Engineer: This site on a DsbA family protein from Halocatena mixes acidic side chains with prolines and glycine-containing loops. How does a 66-residue minibinder cover the nonpolar patches while accommodating the charges and backbone around them?

The target: MSGSDHPSQGPTARRLSRRALLTLSVGAVGSLAGCTVPFLGGPEPPDCTGDQITELPAPASGPEEAPVTVAIYTDFDCPHCRDFFTETYPTVRDRIPTNKARFVHHDFPIPVSEWSYPVANAARAVQNARSEAAFWDFSERAYRHESEYSTAVLEELARKTKTDPEIVRRASEQLPYCQLLKQEREHGRDRGVEGTPTVFVNDQKLEAPSADELTAAITDP

The starting binder: MKKNYSKIEPAFLAALQLFYKYRKEPSEELKKEIRKLLKEMSDEQREYFLEYVKKRNPEFYEKLIQ

A model of the two together, with the target as the first chain:
Amino acid sequence: MSGSDHPSQGPTARRLSRRALLTLSVGAVGSLAGCTVPFLGGPEPPDCTGDQITELPAPASGPEEAPVTVAIYTDFDCPHCRDFFTETYPTVRDRIPTNKARFVHHDFPIPVSEWSYPVANAARAVQNARSEAAFWDFSERAYRHESEYSTAVLEELARKTKTDPEIVRRASEQLPYCQLLKQEREHGRDRGVEGTPTVFVNDQKLEAPSADELTAAITDP
Amino acid sequence: MKKNYSKIEPAFLAALQLFYKYRKEPSEELKKEIRKLLKEMSDEQREYFLEYVKKRNPEFYEKLIQ
């Protein structure tokens, strides 16, 4: 029995044809876009070149045994992500019991800009060189610089967080976490993330939640 | 400032990306494209985008609303 239509080929004959995927990517703007429409003015994700660090856990803040996990998918140059990390996140942390939630930062570089990948790489370099706590300190400061990133800004943030500025500068230029960030982005897409910030309280998806919405979800999951 | 954000819209993201390109290399074509995208946004996200631009580039803001 050597039929040309053997079963492993038929149902999974690579899902849809590659022409269908290409057609959807190229010709069907409205039907492919979902929440994100690629316009000619936006940057593309960088090519990942050179040596890559592909195994580094998503950095977390809060007790490992907290009953609620809050996963935040975010782009460092998204203005709603700036609002989240500079206003919503601190407000929610002040409202909830100290041991209630563990917050996990997941990179989701759309990218909003050419800085989405460099800043995320810099923050991951801080994590790898120092700690998760250093990552969170660096990142909360970095979000205040949305739309204003430069190598000089990243070096100053490194100094404020007691990290060698050269580590941060090289990471922002050489992108050694590029592949890791693409993997995180793909994981977010597979989980249904369509824009930033997207927040999961355990498995409940919230898109750009307010402090009230996020607090309610954490306290009554 | 309002603490309750709307769902992220594709027109908002596209306009934001074009605004960043405009900041590097201003052009009339980019302004016209951003104006088209403003029409596609919800009222809430249009207001947010215009305030965002006003704070960061007041000169371009004035050109957008003319």

Analyst: Mainly through its N-terminal loop and its first and third helices. All the structures and outcomes we discuss are computed predictions, not measurements.

Engineer: Take the binder's K21->G, in helix 1.

Analyst: It is predicted to bind worse. Neither residue holds a steady target contact, so contacts don't explain it. The pose shifts, perhaps because glycine destabilizes the helix.

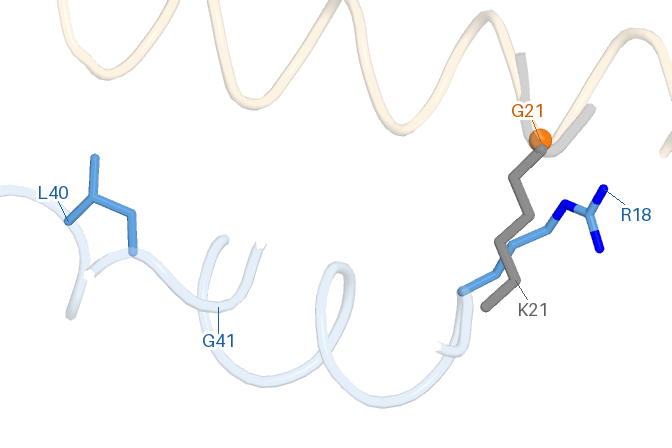
K21->G near target R18, L40 and G41, with the old side chain gray, the new one orange and target residues blue. Throughout, dashed lines are the polar contacts of just the one model drawn; only those that persist from model to model count as bonds in the text.

Engineer: What about K21->Q?

Analyst: Computed binding is about the same. The pose moves, and glutamine also finds no lasting partner. Like lysine, it suits a helix, which may be what counts here. We keep K21.

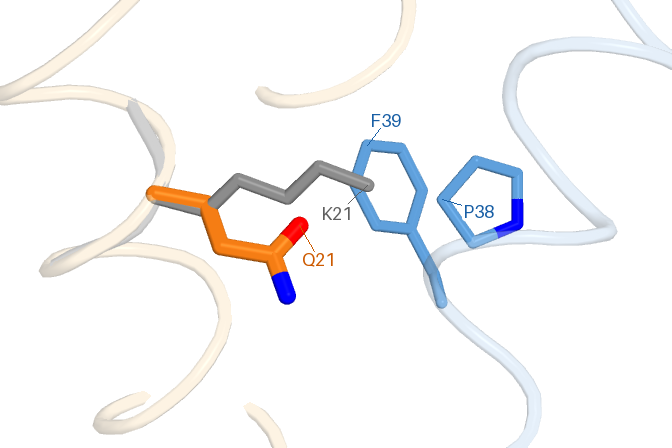
K21->Q near target P38 and F39, with the old binder laid onto the new pose.

Engineer: And R56->S, in helix 3?

Analyst: Predicted binding is weaker. Arginine forms a salt bridge with target E146 and a hydrogen bond with S147, despite the like charge of target R82 nearby. With short, neutral serine, the model cannot place the binder reliably.

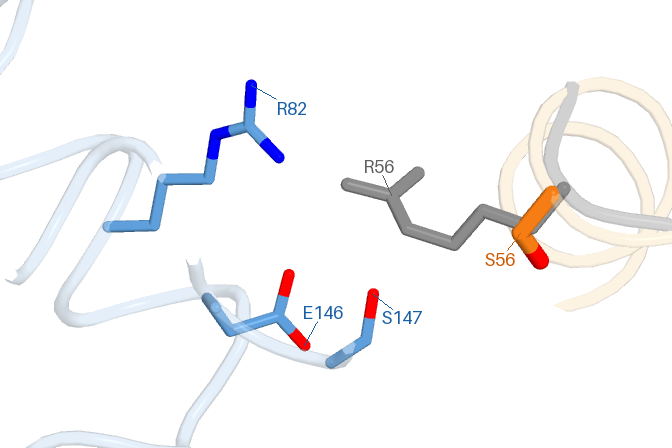
R56->S with target R82, E146 and S147.

Engineer: What does L16->D do in helix 1?

Analyst: The variant is far less likely to bind, by the model. Leucine rests against target P79 and V112, whereas aspartate leaves the placement uncertain. Burying a charge on that nonpolar patch is probably costly.

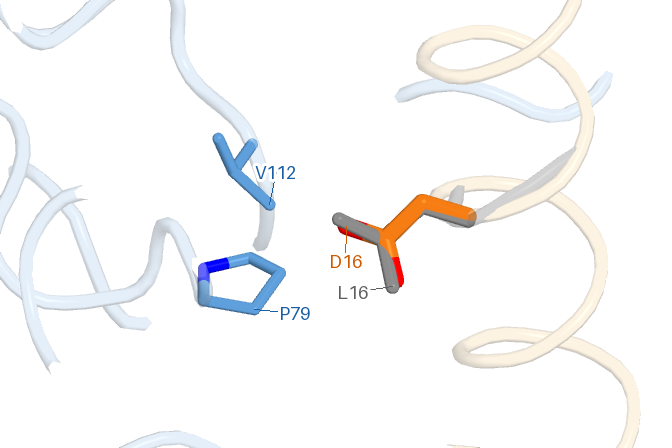
L16->D with target P79 and V112, the variant laid onto the earlier pose.

Engineer: How about R56->M?

Analyst: Computed binding drops sharply, and no dependable pose emerges. Methionine is long but cannot form arginine's salt bridge to target E146. Together with serine, that suggests positive charge matters more than reach alone.

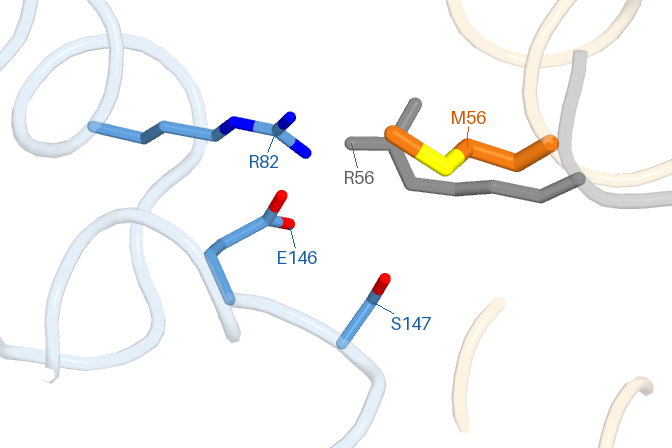
R56->M with target R82, E146 and S147.

Engineer: What comes of Q17->N, in helix 1?

Analyst: It is predicted to bind worse. Glutamine touches target G42 and hydrogen-bonds to the P111 backbone. Asparagine, one carbon shorter, bonds to the V112 backbone instead. The pose shifts, and although binder R23 gains a hydrogen bond, binder F12, L16 and R56 each lose a contact.

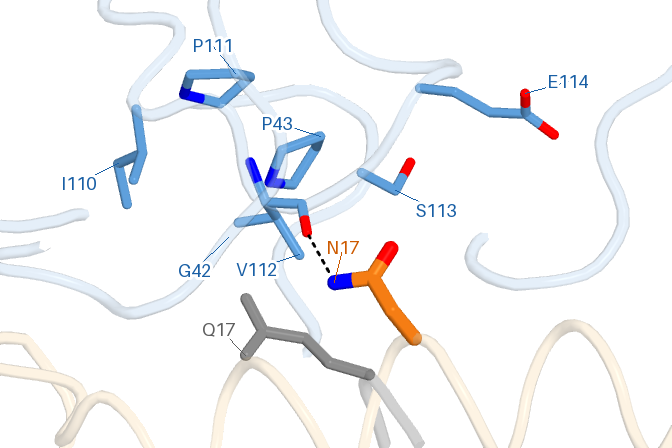
Q17->N with target G42, P111 and V112.

Engineer: And F12->I, in the same helix?

Analyst: Predicted binding is much weaker. The phenylalanine ring lies against target H80, and with isoleucine the model settles on no trustworthy arrangement. Being hydrophobic is apparently not enough.

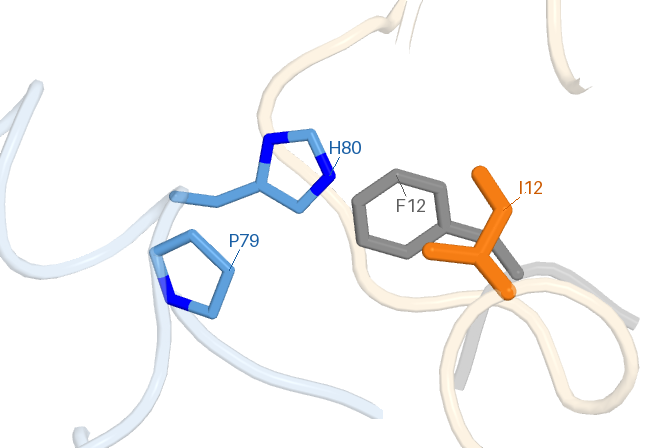
F12->I with target P79 and H80.

Engineer: How does Y52->F fare in helix 3?

Analyst: Computed binding is essentially unchanged. The ring still meets target P79 but loses its contact and hydrogen bond with E146. In the shifted pose, binder K24 and R56 gain packing against target E114 and S147, possibly compensating. Y52 stays.

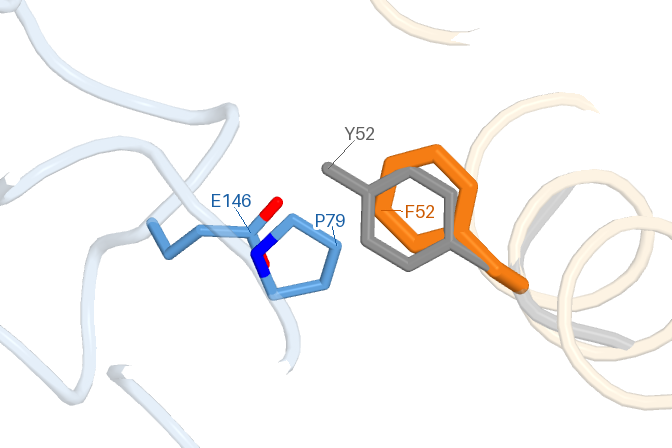
Y52->F with target P79 and E146, the old binder laid onto the new pose.

Engineer: What about F12->V?

Analyst: By the model, it is much less likely to bind, and its position is unresolved. Valine, like isoleucine, branches near the backbone and lacks a flat face, so target H80 seems to favor a ring.

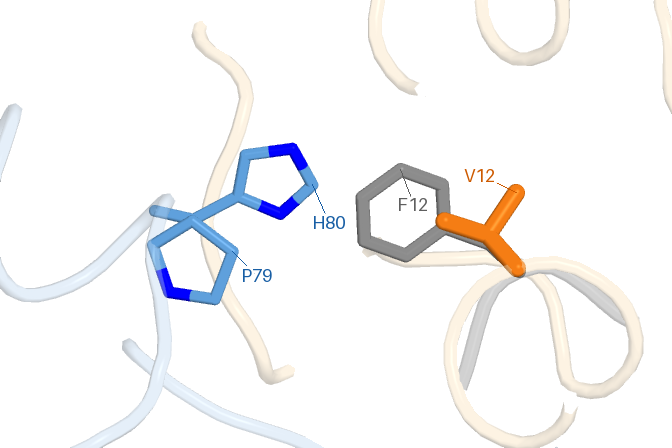
F12->V with target P79 and H80, the variant laid onto the earlier pose.

Engineer: And I8->Q, in the N-terminal loop?

Analyst: Computed binding goes up. Isoleucine simply leans on target G195 and T196, while glutamine hydrogen-bonds to H80 and the T196 backbone, plausibly satisfying polar groups that a hydrocarbon cannot. The pose adjusts, bringing binder K24 against target E114. This becomes the running best.

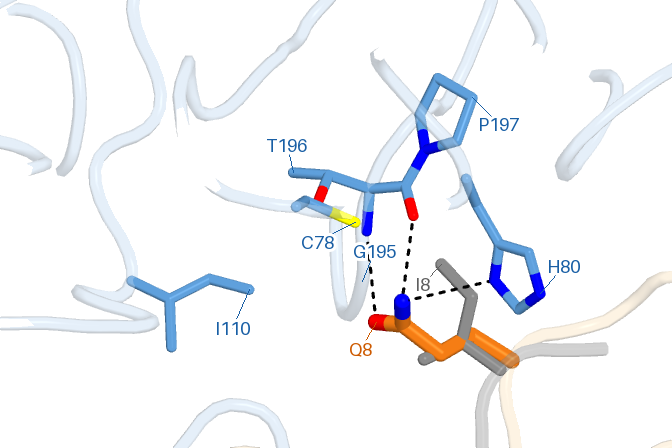
I8->Q with target H80, G195 and T196.

Engineer: On that design, what does S6->G/R56->K do?

Analyst: The pair is predicted to bind better. Loop position 6 only grazes target E207 and A208 either way. Lysine preserves arginine's contacts and adds a salt bridge to target E148. As the pose shifts, binder N4 hydrogen-bonds to target E213 and binder K7 meets E194. Neither change can be credited alone, and both carry forward.

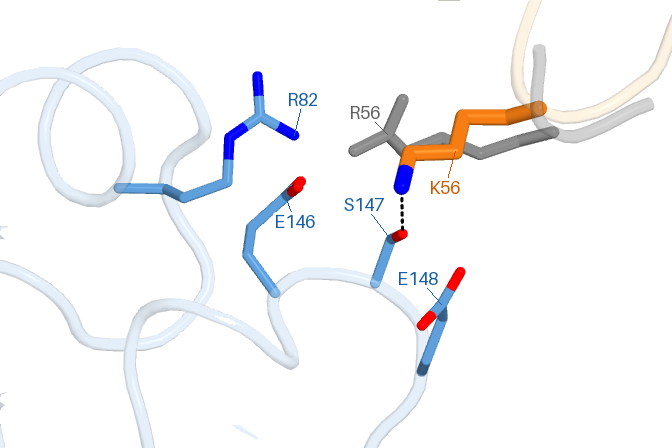
R56->K with target R82, E146, S147 and E148.

Engineer: What happens with Y48->G, in helix 3?

Analyst: Computed binding falls steeply. Tyrosine covers target P79 and H80 and hydrogen-bonds to D83 and the P79 backbone. Glycine holds none of this. Binder N4, K7 and K21 also lose contacts as the pose moves, suggesting that the tyrosine helps seat the whole binder.

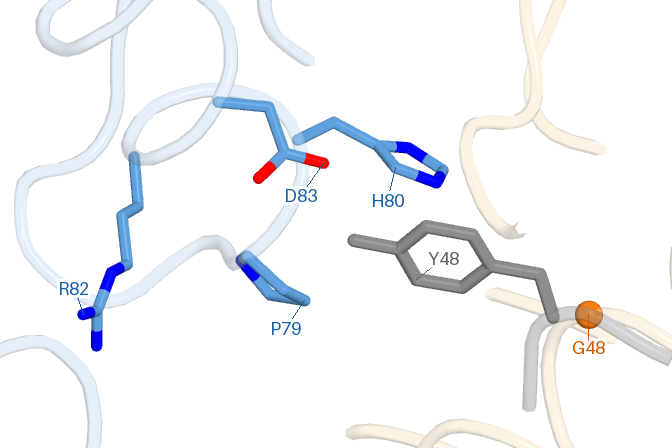
Y48->G with target P79, H80 and D83.

Engineer: And Q17->H?

Analyst: It is predicted to bind far worse. In the running best, glutamine fits against target G42, P43 and V112 and bonds to the P111 backbone. Histidine retains only P43, and in the altered pose binder K7, Y20 and K21 lose contacts while R23 gains one. As with asparagine, glutamine's reach and shape seem hard to replace.

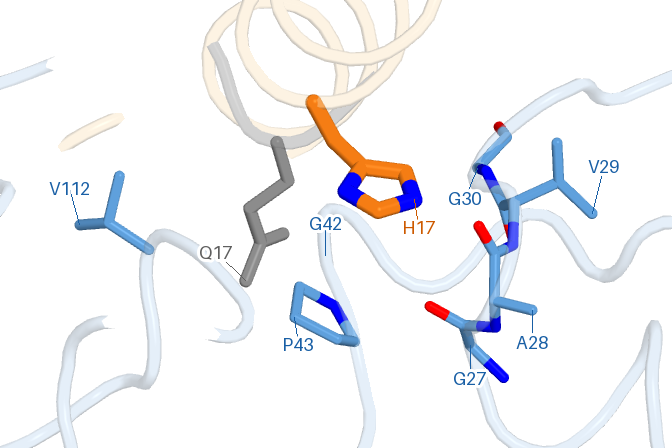
Q17->H with target G42, P43 and V112.

Engineer: How about Y20->F, in helix 1?

Analyst: Predicted binding is stronger. The ring stays against target D77, V112, S113 and S147, while hydrogen bonds to E146 and the D77 backbone disappear. The lost bonds don't explain a gain, though they may not have repaid the cost of stripping water from the hydroxyl. F20 joins the running best.

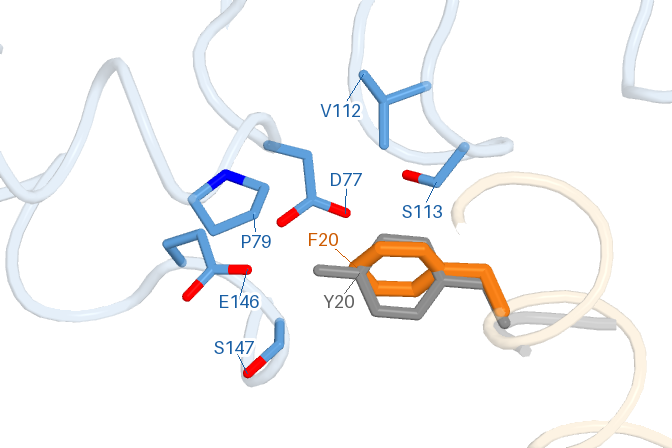
Y20->F with target D77, V112, S113, E146 and S147.

Engineer: What does K7->A do in the N-terminal loop?

Analyst: This variant is far less likely to bind, by the model. Lysine lies along target E194 and E207, forming a salt bridge to the first and, through its backbone, a hydrogen bond to the second. Alanine merely brushes C78, H80 and T196. Binder Q8 and L13 gain contacts in the new pose, but N4 and Y5 lose theirs, so lysine probably anchors the loop.

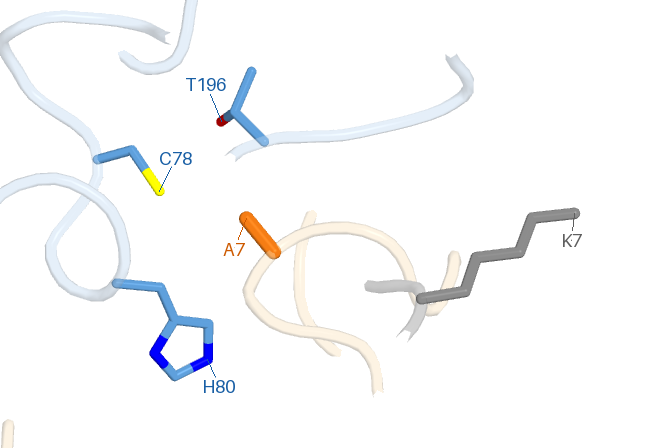
K7->A with target C78, H80 and T196, the old binder laid onto the new pose.

Engineer: And Q8->R/R23->Q?

Analyst: Computed binding goes down a long way, with no reliable placement. In the running best, Q8 bonds to target H80 and T196, and R23, in helix 1, bonds to the S147 backbone and pairs with E148. Arginine may crowd the first site, and glutamine cannot form the salt bridge at the second. Either or both could be responsible.

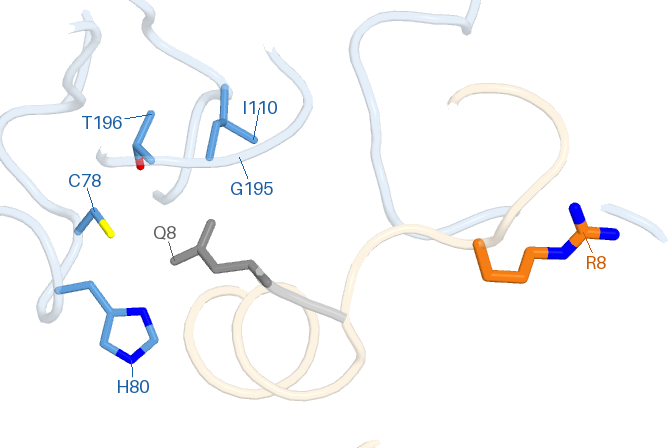
Q8->R with target H80, G195 and T196, the variant laid onto the earlier pose.

Engineer: What about K2->H, near the N-terminus?

Analyst: Predicted binding holds about level. Both residues make only glancing contact with target S210, so the position probably contributes little. K2 stays.

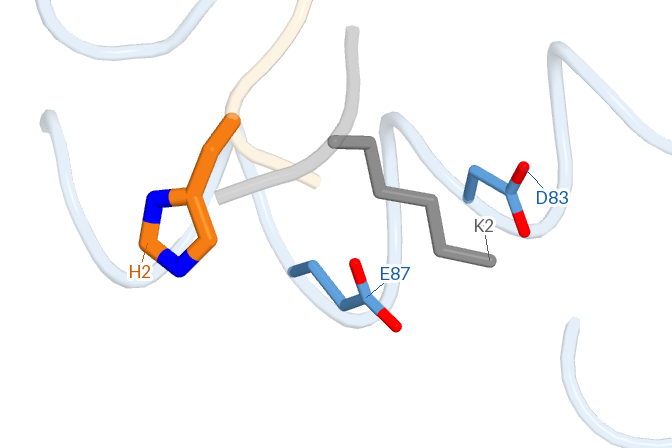
K2->H with target D83 and E87.

Engineer: Which design is best overall?

Analyst: The one carrying S6->G/I8->Q/Y20->F/R56->K. It is predicted to bind far better than the start, with a confidently modelled interface.

Its sequence: MKKNYGKQEPAFLAALQLFFKYRKEPSEELKKEIRKLLKEMSDEQREYFLEYVKKKNPEFYEKLIQ

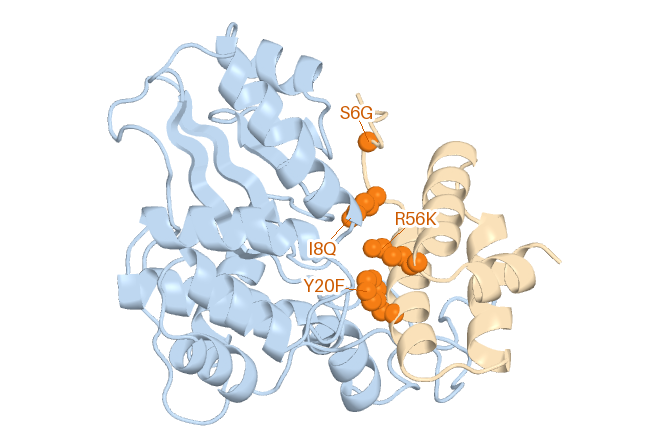
The final complex, with the target pale blue, the binder pale orange and side chains that differ from the start as orange spheres.

Engineer: So what does this target want from a binder?

Analyst: The predictions favor an aromatic and nonpolar center: binder F12 against target H80, L16 against P79 and V112, and Y48 spanning P79, H80 and D83. At binder position 20, phenylalanine is preferred to tyrosine, while position 52 accepts either.

Around that center, they favor glutamines at binder positions 8 and 17, reaching the backbone of target T196 and P111. They also favor positive side chains facing the glutamates, with binder K7 at E194 and K56 at E146 and E148. Binder R23 and K24 form salt bridges too, though neither is tested alone.

The predictions argue against aspartate at 16, isoleucine or valine at 12, asparagine or histidine at 17, serine or methionine at 56, alanine at 7, and glycine at helical positions 21 and 48.